# Designing a nanobody against the molybdopterin synthase sulfur carrier subunit

The target is the molybdopterin synthase sulfur carrier subunit from Pseudomonadota.

Target sequence: MITVLFFAQLRETLGCEQLELEASNILTVAQLQSQLQTRGENWQKALGDERVLVAVNQSMAKPDTPVGDGDEVALFPPVTGG

Starting nanobody, numbered sequentially: EVQLVESGGGLVKPGGSLRLSCAASGFTFSDYDMFWFRQAPGKEREFVSAIPDSGRTFYADSVKGRFTISRDNAKNSLYLQMNSLRAEDTAVYYCVTQDSSGSELVDYWGQGTLVTVSS

A model of the two together, with the target as the first chain:
């Protein structure tokens, strides 16, 4: 299982703090992010932005970063800059 | 209203250490996720570290193991302990938070504090 955590406004927008995903269908951060977007339109809107910050095991990750069983993935909303 | 004021930057030799501070005001600090970002000359702003209200810590791969983010909610302060500094860590470091209480996310950035790592 992959544990997925949602922080800041993502937690409120999605109505979800945490969920578990089966690891067998996910190899990378990009695939995980895409799978989450299939959960609904608000998921696609919130997580489809490339500027969404993704961390794997408390280290910020890139779209091609591997994800596997036992990993913890945290998502933060995009930081738009001032 | 929201103010973020960074301090602690300076000139340091490679391998050295610095501790950055950010004084926050105008919001309930303990309820907000806090971030450090940096911008090197000629480059885009880059994520460095995050510490959500839960107290969990997150780091860019390039700094993990060398930098430690922390917060003191009683003092409305955010910190970044930087060890084993390298020339590539030279940048302006920004304290950042996001306000999601309205209909849209609003990012707040401090003025920045310059860190120069040079022999």
């Amino acid at each position: 299982m992959i544990t997925v955590l949602f922080f800041a406004q993502l937690r409120e927008t999605l109505g979800c703090e945490q969920l578990e995903l089966e690891a067998s269908n996910i190899l990378t951060v990009a695939q995980l992010q895409s799978q989450l977007q299939t959960r609904g339109e608000n998921w696609q809107k919130a997580l489809g932005d490339e500027r969404v910050l993704v961390a794997v095991n408390q280290s910020m990750a890139k779209p091609d970063t591997p994800v596997g069983d036992g990993d913890e993935v945290a998502l933060f909303p995009p930081v738009t800059g001032g | 209203e929201v103010q973020l004021v960074e301090s602690g930057g300076g000139l340091v030799k490679p391998g050295g250490s610095l501790r950055l501070s950010c004084a926050a005001s105008g919001f309930t600090f303990s309820d907000y996720d806090m971030f450090w970002f940096r911008q090197a000359p000629g480059k885009e702003r880059e994520f460095v570290s995050a510490i959500p209200d839960s107290g969990r810590t997150f780091y860019a791969d390039s700094v993990k193991g060398r930098f430690t983010i922390s917060r003191d909610n009683a003092k409305n302060s955010l910190y970044l302990q930087m060890n084993s500094l390298r020339a590539e860590d030279t940048a302006v470091y920004y304290c950042v938070t996001q306000d999601s209480s309205g209909s849209e996310l609003v990012d707040y950035w401090g003025q920045g504090t310059l860190v120069t790592v040079s022999s």

Every structure and binding outcome here is a prediction, with nothing measured.

## CDR2 and the target's strands

The first mutant, R56D in the binder's CDR2, is predicted to be tolerated. R56 forms a salt bridge with target E72, whereas aspartate only grazes target F7, and binder T57 loses its backbone hydrogen bond to target Q58. Reversing the charge makes so little difference that the salt bridge probably contributes little. The starting design remains the baseline.

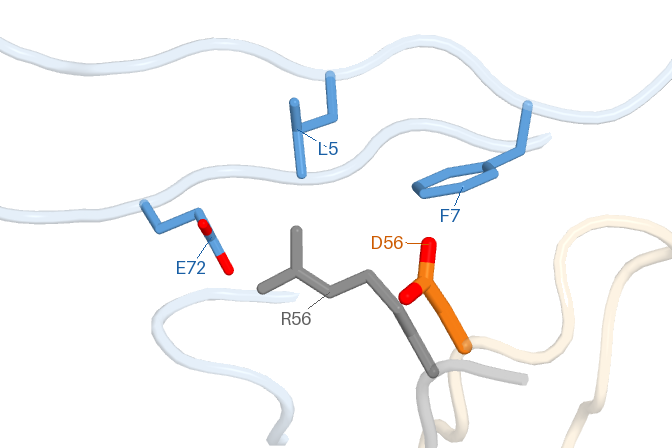
R56D near target L5, F7 and E72, with the old side chain in gray, the new one in orange and target residues in blue. In every panel, a dashed line is a polar contact in that particular model; only those that persist from model to model count as bonds in the text.

Combining F35L in CDR1 with T57I and F58I in CDR2 is predicted to destabilize the complex. In the baseline, binder F58 lies against target F7, A55, Q58, A74 and F76, while binder F35 also meets F76. Smaller aliphatic side chains may cover this patch poorly, but the mutant cannot be placed reliably, and no single replacement can be blamed.

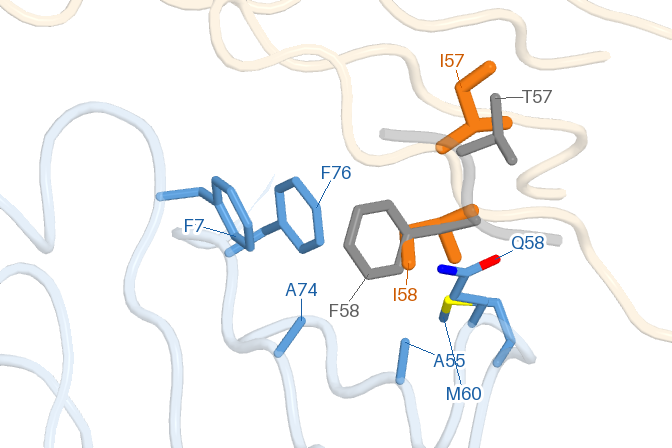
F58I and T57I with target F7, A55, Q58, M60, A74 and F76.

## CDR3, its neighboring loops and the target's tail

S101R in CDR3 is predicted to be neutral and is not kept. Neither side chain holds a lasting contact with the target. Binder F35 picks up packing with target V79, and binder Q98 with target P77, without a net benefit.

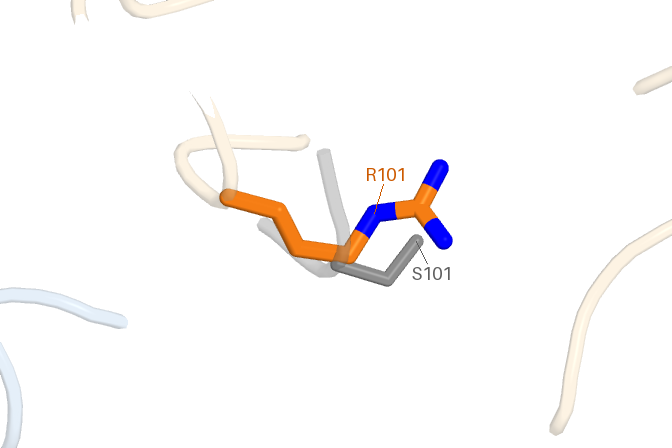
S101R, with no target residue close enough to be drawn.

The pair F35V and D107T, in CDR1 and CDR3, is predicted to be damaging. Binder D107 normally holds the target's C-terminal tail, resting against V79 and T80 and hydrogen bonding to T80 and G81. Disturbing this network, removing the binder's F35 ring, or both could be responsible, but there is no dependable model of the complex to tell us.

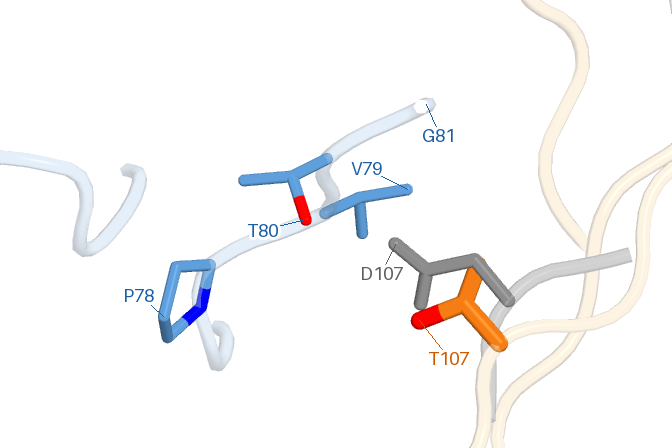
D107T beside target P78, V79, T80 and G81.

With P52L and D53N in CDR2 and L105P in CDR3, the prediction is a less stable complex. Binder P52 sits against target F7 and F76, binder L105 against target Q9 and P77, and binder D53 only brushes target R11. Leucine might crowd the aromatic rings, and proline might distort CDR3, although the mutant's binding geometry is too uncertain to check either idea.

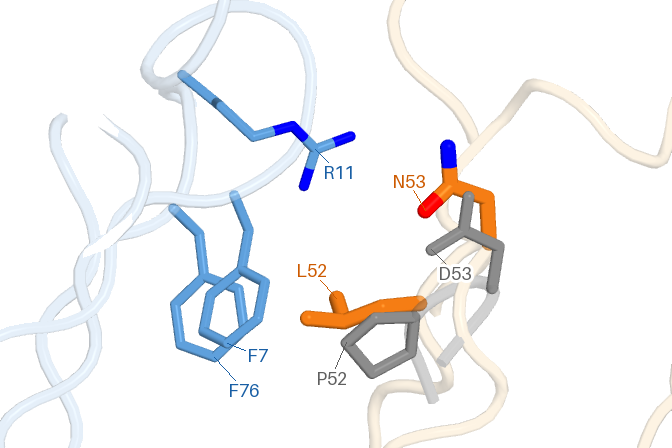
P52L and D53N with target F7, R11 and F76.

S101Y and D107N, both in CDR3, are together predicted to be advantageous and enter the baseline. Y101 just reaches target E12. N107 keeps the packing with target V79 and the bond to the T80 backbone, while giving up the aspartate's other tail contacts. Elsewhere, binder F35 gains target V79, and the binder's S103 backbone bonds to target Q9 as binder S100 stops packing there. A neutral amide can both donate and accept hydrogen bonds, which may suit the tail, but neither replacement is tested alone.

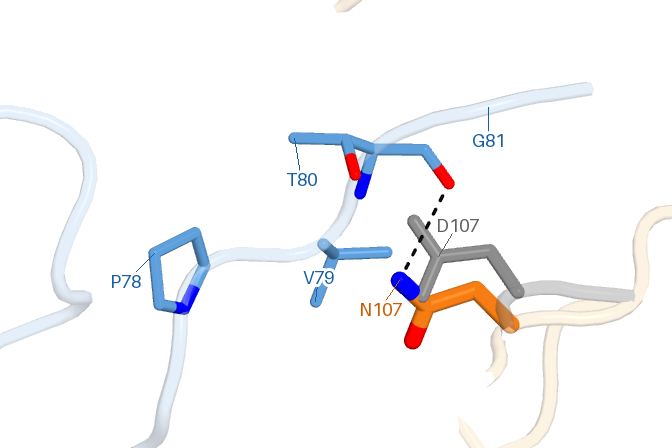
D107N beside target P78, V79, T80 and G81.

T57H in CDR2 plus E104H in CDR3 is predicted to be tolerated, leaving the baseline unchanged. The backbone bond from binder 57 to target Q58 fades to a light touch, and binder 104 only skims target Q9 either way. Both side chains appear peripheral.

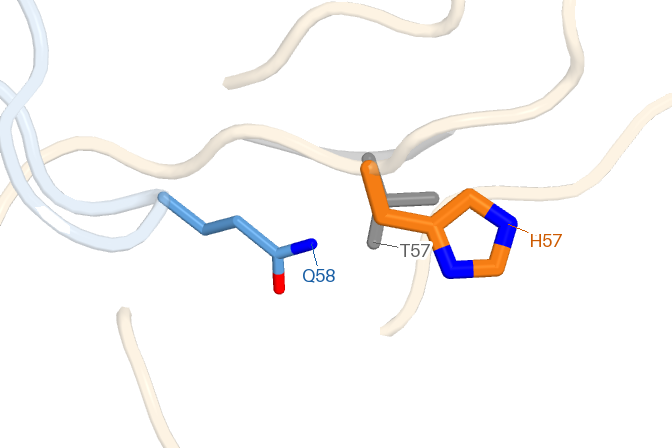
T57H next to target Q58.

On its own, N107V in CDR3 is predicted to destabilize the complex. Valine still meets target V79, but the hydrogen bond to the T80 backbone disappears. Binder W109 also loses its bond to that backbone and its packing with target G81. This suggests that hydrophobic contact at 107 is not enough to hold the tail in place.

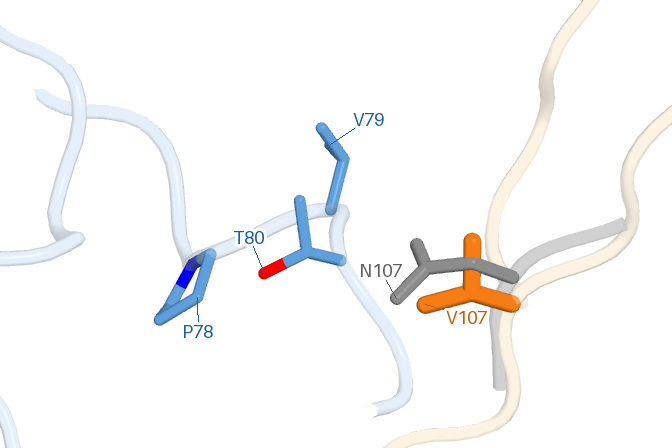
N107V with target P78, V79 and T80.

## CDR2 around target L5 and F7

The CDR2 replacement P52W is predicted to be severely damaging. Proline fits against target F7 and F76, whereas the tryptophan mutant has no convincing bound arrangement. The likely reason is that there is too little room for an indole ring.

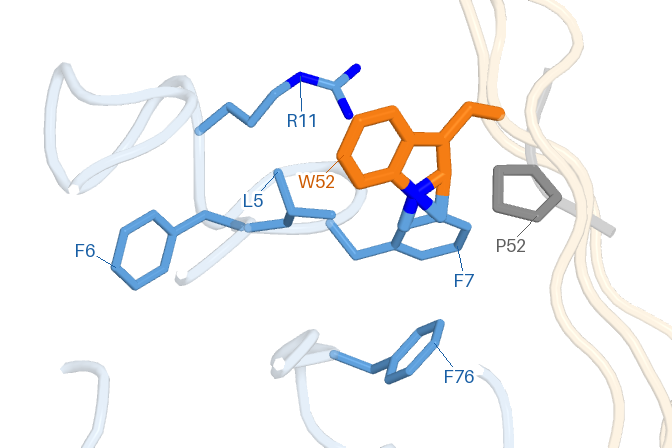
P52W among target L5, F6, F7, R11 and F76.

R56M, in the same loop, is predicted to stabilize the complex greatly and is carried forward. It trades the salt bridge with target E72 for packing against target L5 and Q58. Binder Q98 also gains contact with target V79, and binder S100 with target Q9. Since aspartate removes the arginine without helping, the benefit probably comes from methionine's flexible, nonpolar chain settling onto the target's surface.

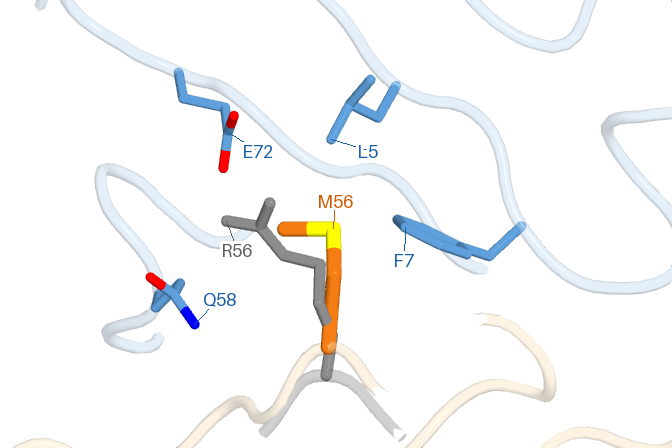
R56M with target L5, F7, Q58 and E72.

## The loops facing target Q9 and Q58

The mutant carrying M34A in CDR1 with D99S and S103E in CDR3 is predicted to be highly advantageous, and it becomes the baseline. None of the old residues has a persistent target contact in the preceding baseline. A34 still has none and S99 grazes target A8, but E103 makes a backbone hydrogen bond to target Q9 and lies against T13 in the target's helix.

The binder's S100 backbone also gains a bond to target R11. In exchange, binder D53 loses a salt bridge to R11, binder D33 its bond to target A8, and binder Q98 its packing with target V79. CDR3 seems to seat itself better along the helix, though the credit belongs to the whole set.

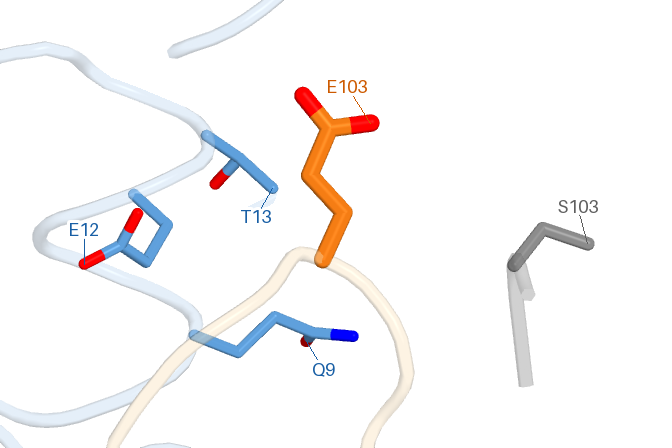
S103E with target Q9, E12 and T13, the old binder laid onto the new pose.

Pairing T57Q in CDR2 with Q98L in CDR3 is predicted to be damaging. Binder 57 retains its backbone bond to target Q58. L98 packs against target A8 and P77 but cannot reproduce glutamine's hydrogen bond to the target's P78 backbone. Binder E103 also leaves target T13, and binder N107 loses a bond to target T80. The added hydrophobic contact apparently fails to cover these losses.

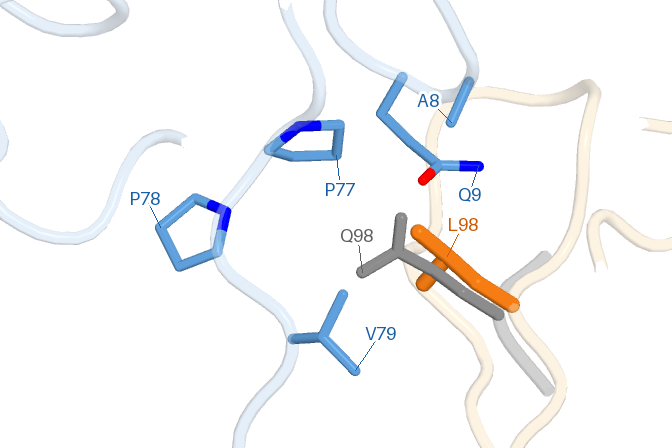
Q98L with target A8, Q9, P77, P78 and V79.

Y59I in CDR2 is predicted to leave stability about the same and is not adopted. This position pairs with target Q58 and M60 backbone to backbone, which isoleucine does too, plausibly explaining the tolerance. Binder K64 loses its contacts with target N57 and S59 at no evident cost.

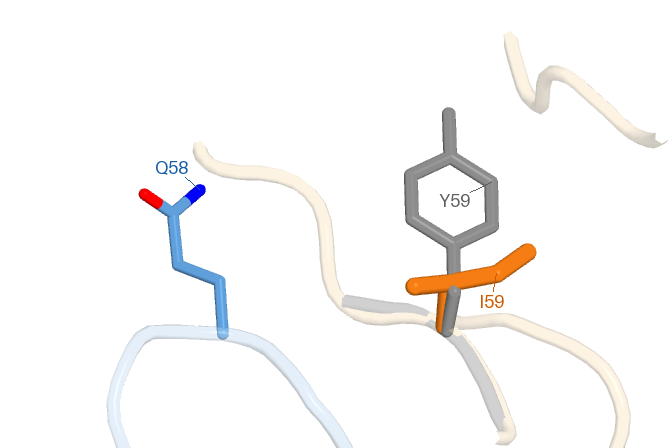
Y59I next to target Q58.

## The surface around target F7 and F76

D33Y, P52A and E103D, one in each CDR, are predicted to destabilize the complex sharply. Where D33 has only glancing contacts, Y33 packs against target F7, A8 and F76 and bonds to the A8 backbone. However, A52 loses proline's hold on the target's rings, and binder F35 loses target F76. The shorter D103 keeps the backbone bond to target Q9 but no longer packs against T13. Tyrosine may gain its contacts by displacing its neighbors.

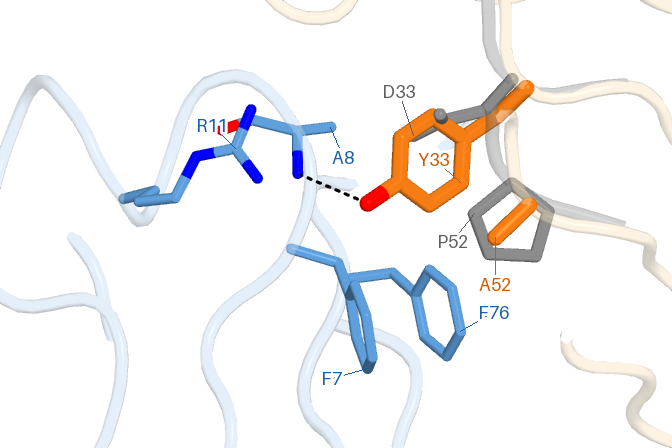
D33Y and P52A with target F7, A8, R11 and F76.

P52A alone is predicted to be damaging, though less so than the triple mutant. Alanine keeps target F7 but loses F76, and binder E103 slips off target T13. New contacts from binder D33, Q98 and S100, to target F76, P77 and R11 respectively, do not compensate. Proline's compact ring and rigid backbone seem well matched to this site.

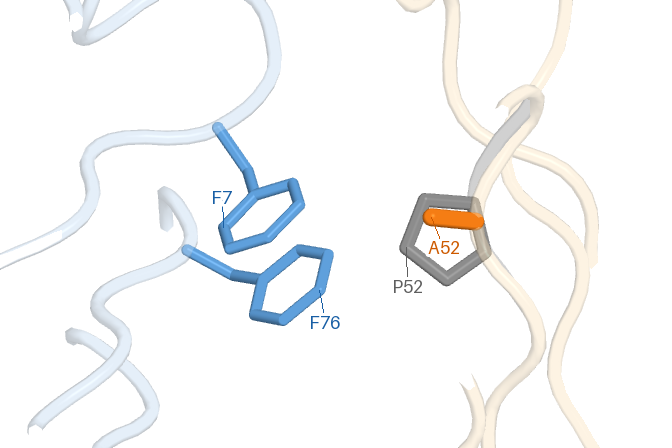
P52A beside target F7 and F76.

## CDR3 at the start of the target's helix

For S100M in CDR3, the prediction is a much less stable complex. Methionine packs against target Q9, but the backbone bond to target R11 is lost, along with binder E103's contacts to target Q9 and T13. The larger side chain probably pushes the loop out of register with the helix.

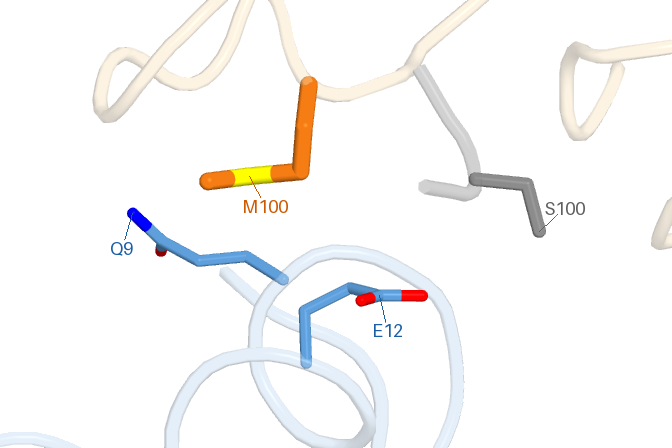
S100M with target Q9 and E12, the old binder laid onto the new pose.

Next door, S99W is predicted to be strongly damaging. Serine lightly touches target A8, while tryptophan finds no consistent partner. Binder S100 swaps its backbone bond to target R11 for contacts with target Q9, and binder F35 loses target F76. The harm looks indirect, with the added bulk reshaping the loop.

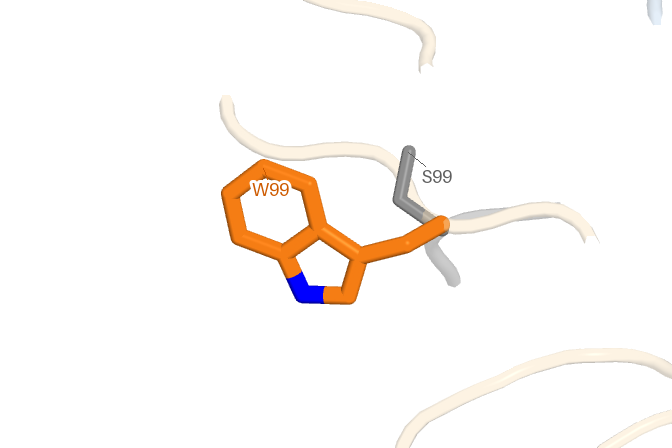
S99W, with no target residue near enough to be shown.

## The whole interface

The best design carries M34A, R56M, D99S, S101Y, S103E and D107N. Its interface is modelled with confidence, and it is predicted to form a far more stable complex than the starting nanobody.

Final sequence: EVQLVESGGGLVKPGGSLRLSCAASGFTFSDYDAFWFRQAPGKEREFVSAIPDSGMTFYADSVKGRFTISRDNAKNSLYLQMNSLRAEDTAVYYCVTQSSYGEELVNYWGQGTLVTVSS

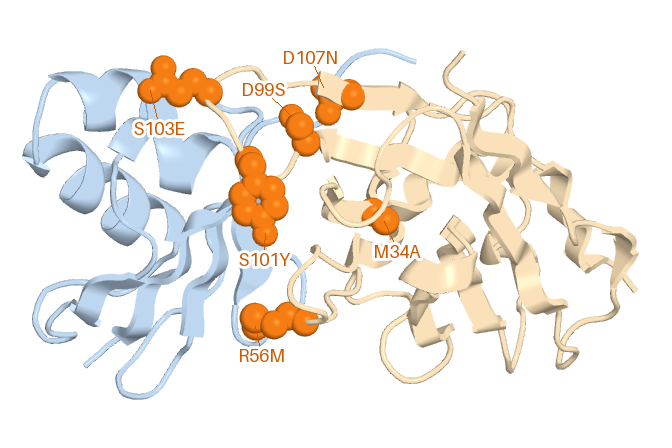
The final complex, with the target in pale blue, the binder in pale orange and side chains that differ from the start as orange spheres.

The predictions favor a hydrophobic center over target F7 and F76, with aromatic F35 and F58 and a compact P52 on the binder. Beside it, methionine at binder 56 does better than either charged residue tried. Binder 57 and 59 engage the target's Q58 region through their backbones and appear more permissive, while framework F37 and F47 cover target V79 and M60.

Along the target's helix, the favored CDR3 has small serines at 99 and 100, a glutamate at 103 long enough to reach target T13, and L105 against target Q9 and P77. At the tail, the models prefer hydrogen-bonding amides at binder 98 and 107, supported by W109. They argue against adding bulk at binder 52, 99 or 100, trimming P52 to alanine, or trading the tail's hydrogen bonds for hydrophobic contact alone.